Student: How does a small helical binder grip a surface that mixes charged side chains with exposed hydrophobic ones, many on loops? The target is the tRNA threonylcarbamoyladenosine biosynthesis protein TsaE from Actinomycetota.

Its sequence: MILRETGVDLERLEEIGRRLAQVLRPGDVVLLFGPLGAGKTTLIRVVARALGVTDTVRSPSFTIANIYSGAVTVNHLDLYRLEGIEAEDALALEEYLTADAVVLIEWPEAGRDRLEEPTFEIHLEHESLQTRSVRVEAGSEAGAARWAAADPGEGGL

The starting 66-residue minibinder: MTPLEKMFEELLAASLAVNAFEDDTYDARDKGLITKKQYKENEAYIMYQGKILRKKRDEWKELKRQ

Tutor: We can compare each variant with the parent, the best design so far. All structures and binding changes here are predictions, not measurements.

Student: The first round is E22→S/D23→W/M47→Y. Binder E22 grazes target G37, D23 pairs with target R45, and M47 rests against target H126, S128 and L129. What happens?

Tutor: It ranks far worse, with no reliable pose. Replacing a paired carboxylate with a bulky ring may hurt, but the three effects cannot be separated.

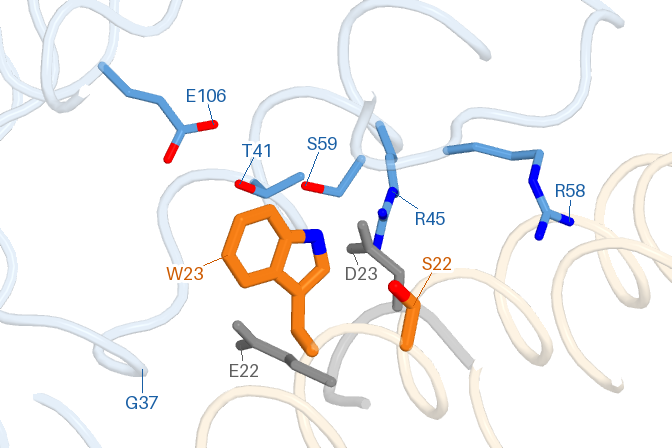
D23→W/E22→S near target G37, R45 and R58, with old side chains gray, new ones orange and target residues blue. Here and below, any dashes link polar atoms that lie close in one sampled model; a bond that most other predictions lack is treated as absent in the text.

Student: And N19→D, where the asparagine lightly touches target L36, S59 and D78?

Tutor: Predicted affinity decreases sharply, and the pose becomes uncertain. The shape hardly changes, so repulsion from target D78 is a plausible cause.

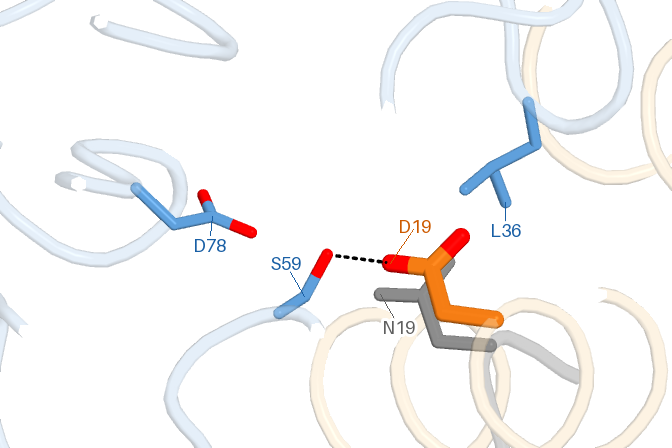
N19→D near target L36, S59 and D78.

Student: Binder R57 lies against target Y80 and W107 and forms a salt bridge with E83. What about R57→V?

Tutor: It is computed to be strongly unfavorable, with no dependable pose. Valine is probably too short to reach those rings.

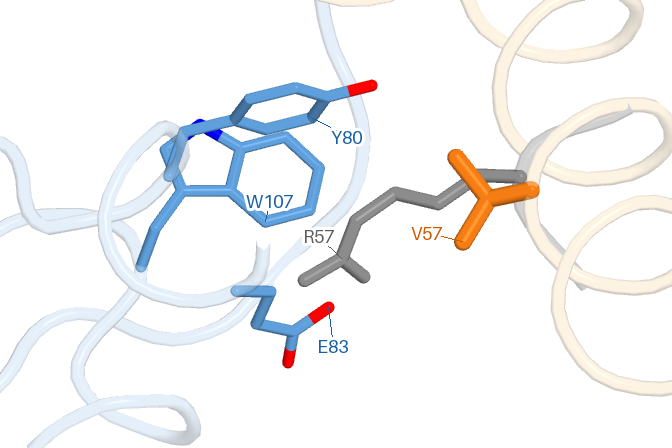
R57→V on the parent's pose, near target Y80, E83 and W107.

Student: Next is A20→K/D24→K/E43→L. The binder's A20 backbone and D24 side chain engage target R58, while E43 pairs with target R132.

Tutor: The model finds this much less likely to bind and cannot place it reliably. Removing two acids and adding two lysines probably clashes with the target's arginines, though no substitution is isolated.

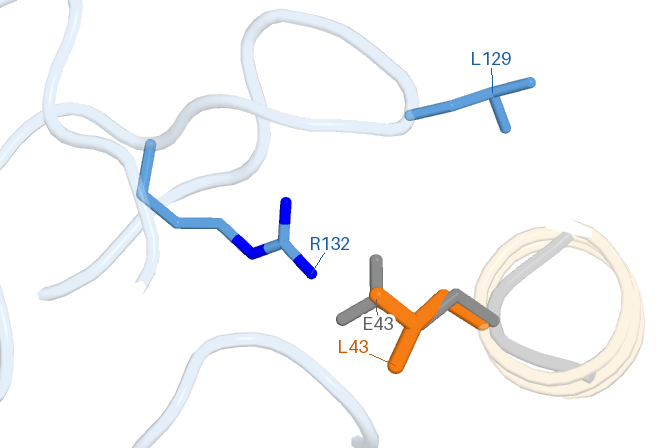
E43→L on the parent's pose, near target L129 and R132.

Student: What does L12→E do? The leucine sits against target Y80 and R81.

Tutor: It ranks worse. The glutamate forms a salt bridge with target R81 but leaves Y80, and binder D23 loses its hydrogen bond to the target S59 backbone. An added charge pair apparently cannot repay the lost packing.

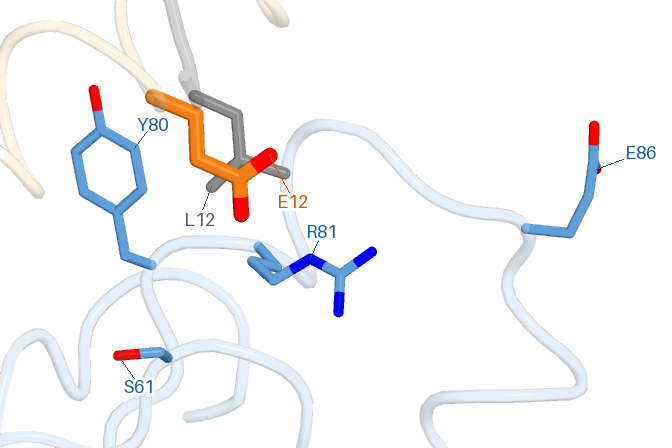
L12→E near target Y80 and R81.

Student: Then N19→Y/I46→R/M47→V? Binder N19 skims target D78, I46 skims target G37, and M47 covers target H126, S128 and L129.

Tutor: Predicted affinity falls steeply, leaving no trustworthy pose. Crowding by the larger residues or lost methionine packing could each contribute.

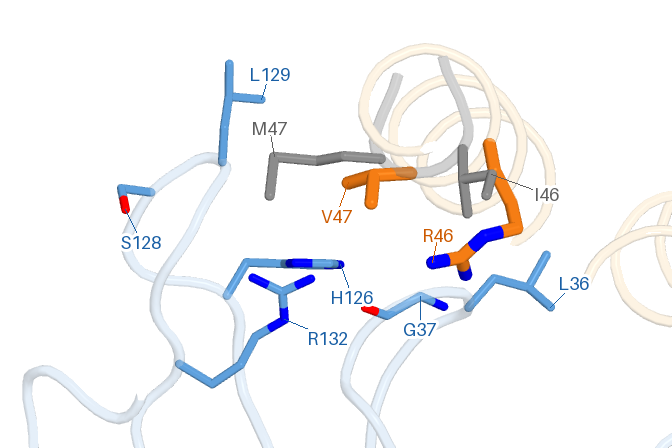
M47→V/I46→R on the parent's pose, near target G37, H126 and L129.

Student: Binder W60 leans on target E83 and G84. How does W60→Q fare?

Tutor: It ranks far worse, and its placement is uncertain. This patch may need a broad ring against it.

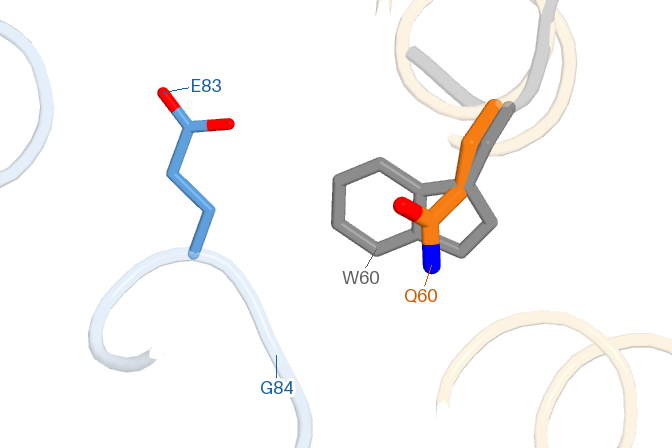
W60→Q on the parent's pose, near target E83 and G84.

Student: And R54→K? The arginine touches target P35 and pairs with E125.

Tutor: Predicted affinity increases, making this the parent. Lysine keeps target P35 but loses the salt bridge, while binder K40 and M47 reach target Q130, and binder K51 meets target H126. The second helix may settle differently, since the local contacts alone do not explain the gain.

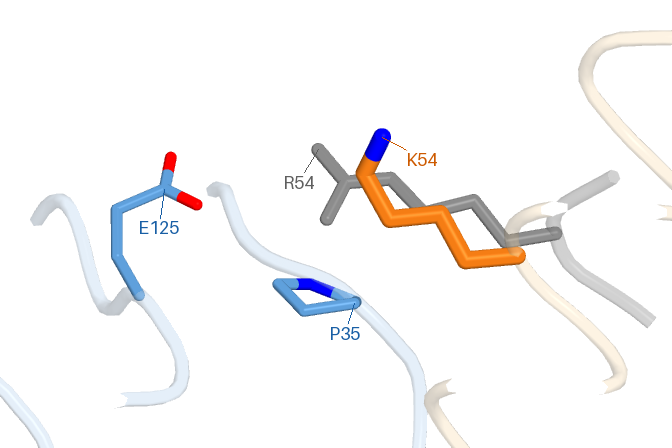
R54→K near target P35 and E125.

Student: What about G50→T, where glycine just brushes target L36 and H126?

Tutor: That is computed to be highly unfavorable, without a reliable pose. There is probably too little room for a branched side chain.

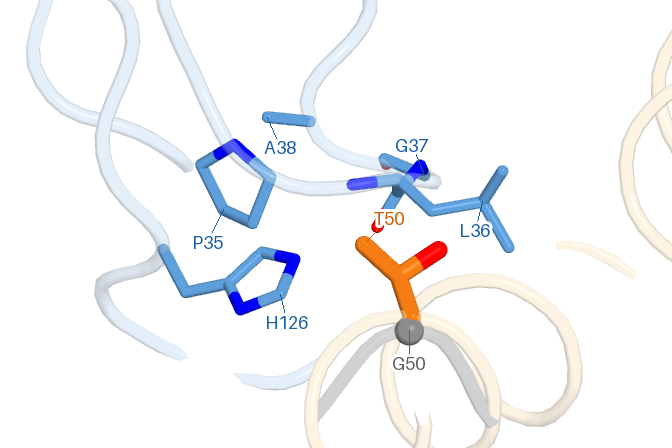
G50→T on the parent's pose, near target L36 and H126.

Student: This round is F8→V/D23→W/G50→Y. Binder F8 covers target Y80, R81 and G84, D23 contacts target R58 and S59, and G50 lies by target L36.

Tutor: Binding is far less likely, by the model, and no clear pose emerges. Crowding at binder positions 23 and 50 would fit earlier rounds, but losing the phenyl ring may also matter.

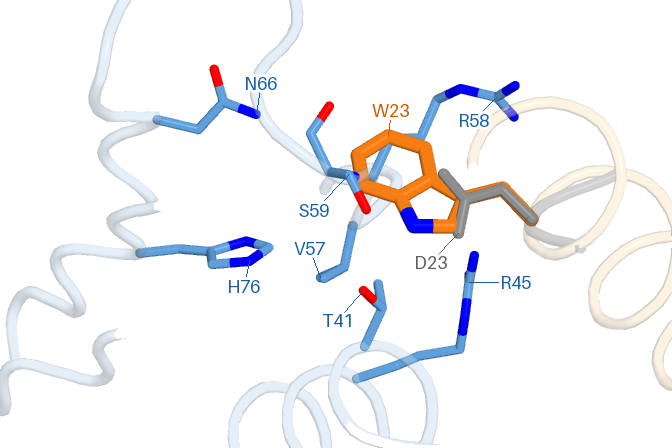
D23→W on the parent's pose, near target R45, R58 and S59.

Student: And V18→Y/M47→L/L53→Y? Binder V18 and, faintly, L53 touch target L36, while M47 meets target L129 and Q130.

Tutor: It ranks far worse, with no credible placement. Two tyrosines might crowd target L36, although the methionine substitution could share the blame.

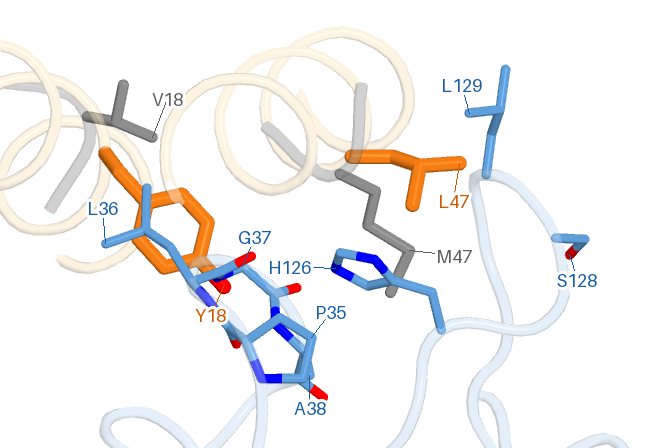
M47→L/V18→Y on the parent's pose, near target L36, H126 and L129.

Student: Binder S15 hydrogen-bonds to target Y80. What follows from S15→K?

Tutor: It is computed to be favorable and joins R54→K in the parent. Lysine gives up that hydrogen bond but lies along target L36, Y80 and W107 and pairs with D78. Its long hydrocarbon stem and charged tip seem suited to an acid flanked by hydrophobic groups.

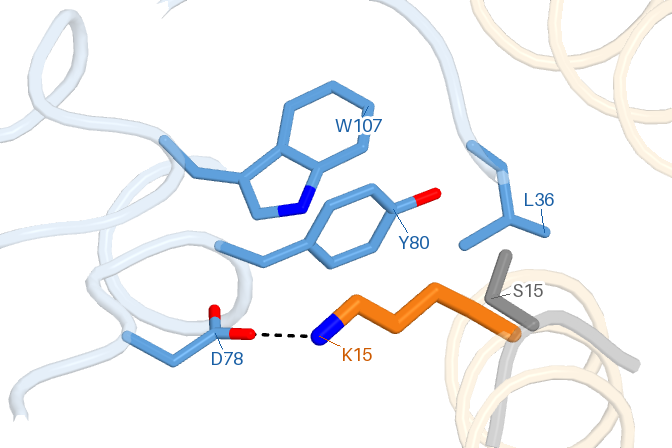
S15→K near target L36, D78, Y80 and W107.

Student: What about W60→Y, at the tryptophan resting on target E83 and G84?

Tutor: Predicted affinity is essentially unchanged, so W60 stays. Tyrosine hydrogen-bonds to the target E83 backbone, and binder L4 picks up target I85. Given the glutamine result, an aromatic ring seems to be what counts.

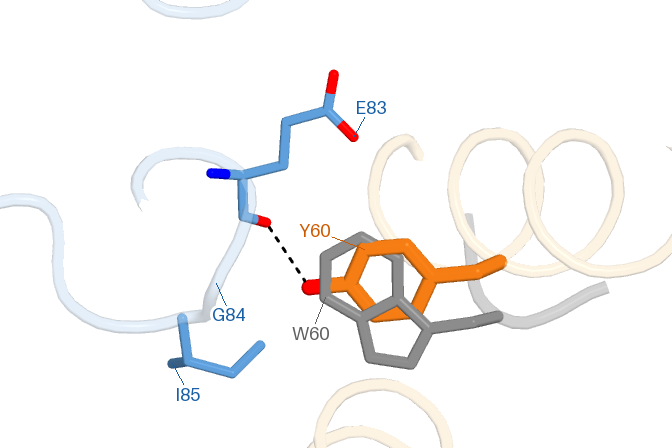
W60→Y near target E83, G84 and I85.

Student: And R29→Q? In this parent, the arginine touches target L10 and pairs with E14.

Tutor: It ranks about level and is not kept. Glutamine loses the salt bridge and only grazes target L10, while binder Y26 gains a hydrogen bond to target T42. The bridge may be worth little, or the new bond may compensate.

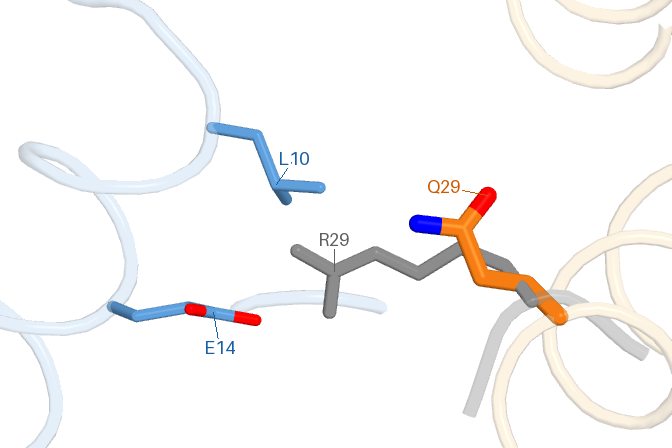
R29→Q near target L10 and E14.

Student: Next is E22→D/Y39→F/K51→I. Binder E22 skims target G37, T42 and R45, Y39 touches target L10, and K51 now has no steady partner.

Tutor: This is more likely to bind, by the model, and all three enter the parent. Binder D22 pairs with target R45, F39 keeps target L10, and I51 lies against target H126. Binder Y26 also bonds to target T42, though binder D27 and E43 lose their salt bridges. A better-placed acid and added nonpolar packing may both help, but neither is tested alone.

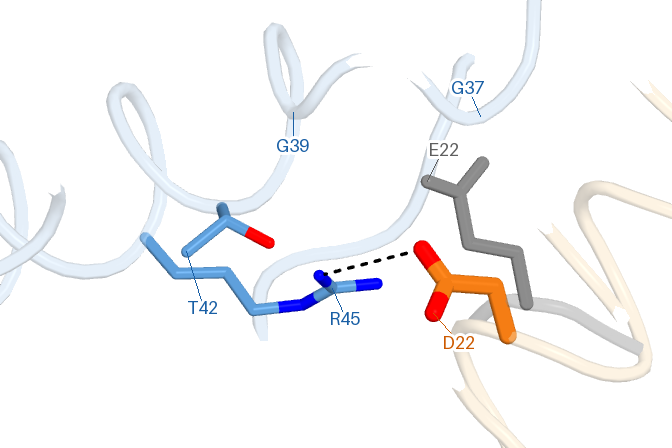
E22→D near target G37, T42 and R45.

Student: So binder Y26 hydrogen-bonds to target T42 and lies against T42 and R45. What does Y26→Q do?

Tutor: Predicted affinity decreases. Glutamine touches target R45 but loses T42, and binder D22 loses its salt bridge. The ring may help hold that arginine in position.

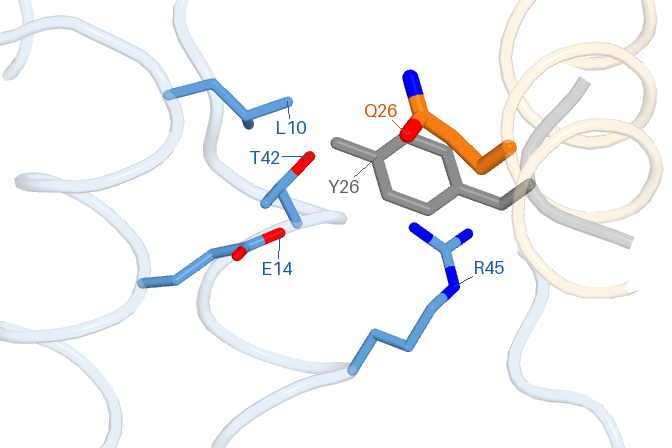
Y26→Q near target T42 and R45.

Student: And Y26→R, replacing the same contacts?

Tutor: It also ranks worse. Arginine keeps the hydrogen bond to target T42 but puts positive charge beside R45, and binder D22 again loses its pairing. Both variants suggest the ring matters, with repulsion a likely extra cost here.

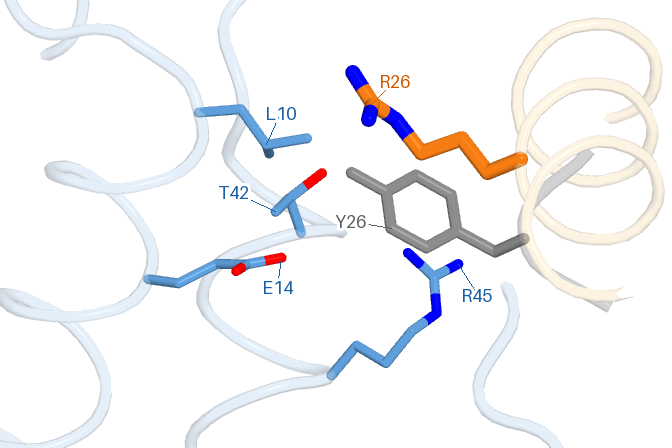
Y26→R near target T42 and R45.

Student: What about R57→Q, where the arginine still contacts target Y80, E83 and W107?

Tutor: It is computed to be roughly neutral, so R57 stays. Glutamine loses the salt bridge to target E83 but touches both rings and hydrogen-bonds to Y80. Taken with valine, this suggests that reach matters more than charge.

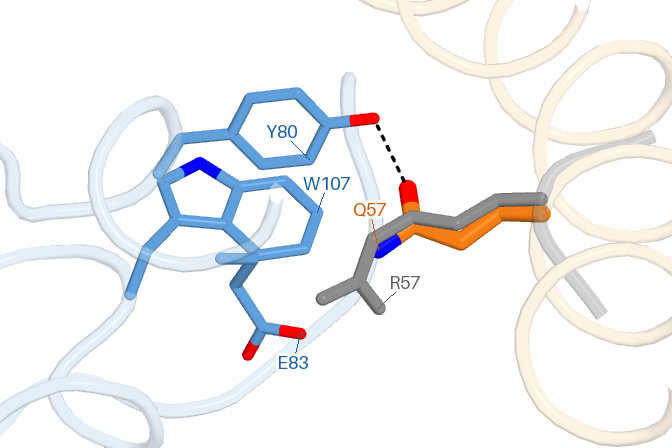
R57→Q near target Y80, E83 and W107.

Student: Which design ranks best overall?

Tutor: The one carrying S15→K/E22→D/Y39→F/K51→I/R54→K. It ranks far better than the start, with a confidently predicted interface.

Its sequence: MTPLEKMFEELLAAKLAVNAFDDDTYDARDKGLITKKQFKENEAYIMYQGIILKKKRDEWKELKRQ

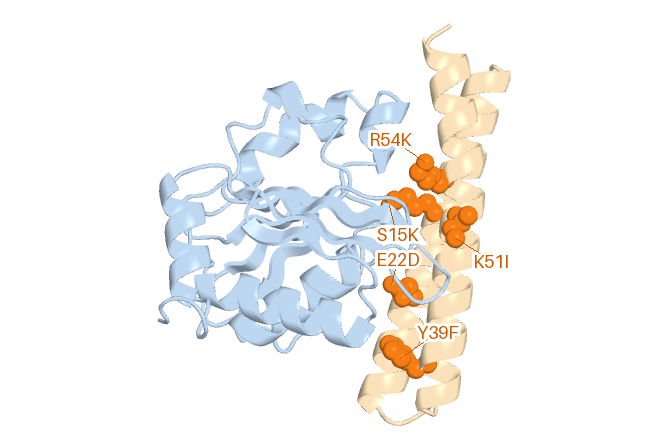
The final complex, with the target pale blue, the binder pale orange and side chains that differ from the start as orange spheres.

Student: What does this target want from a binder, then?

Tutor: Around target Y80 and W107, the predictions favor side chains that supply packing: hydrophobic binder residues at 8 and 12, a long one at 57, and lysine at 15 to reach target D78. They also favor an aromatic residue at binder position 60 and lysine over arginine at 54.

Facing target R45, R58 and R49, the best-ranked binder has acids at 22, 23, 24 and 30, with tyrosine at 26. Its nonpolar M47 and I51 cover target H126, though the evidence for those positions comes from combined substitutions.

The predictions argue against acids at binder positions 12 and 19, valine at 57, added bulk at 50, and removing the rings at 26 or 60. A salt bridge alone is a poor guide here, since several are lost without a net predicted penalty, while one gained at the expense of packing ranks worse.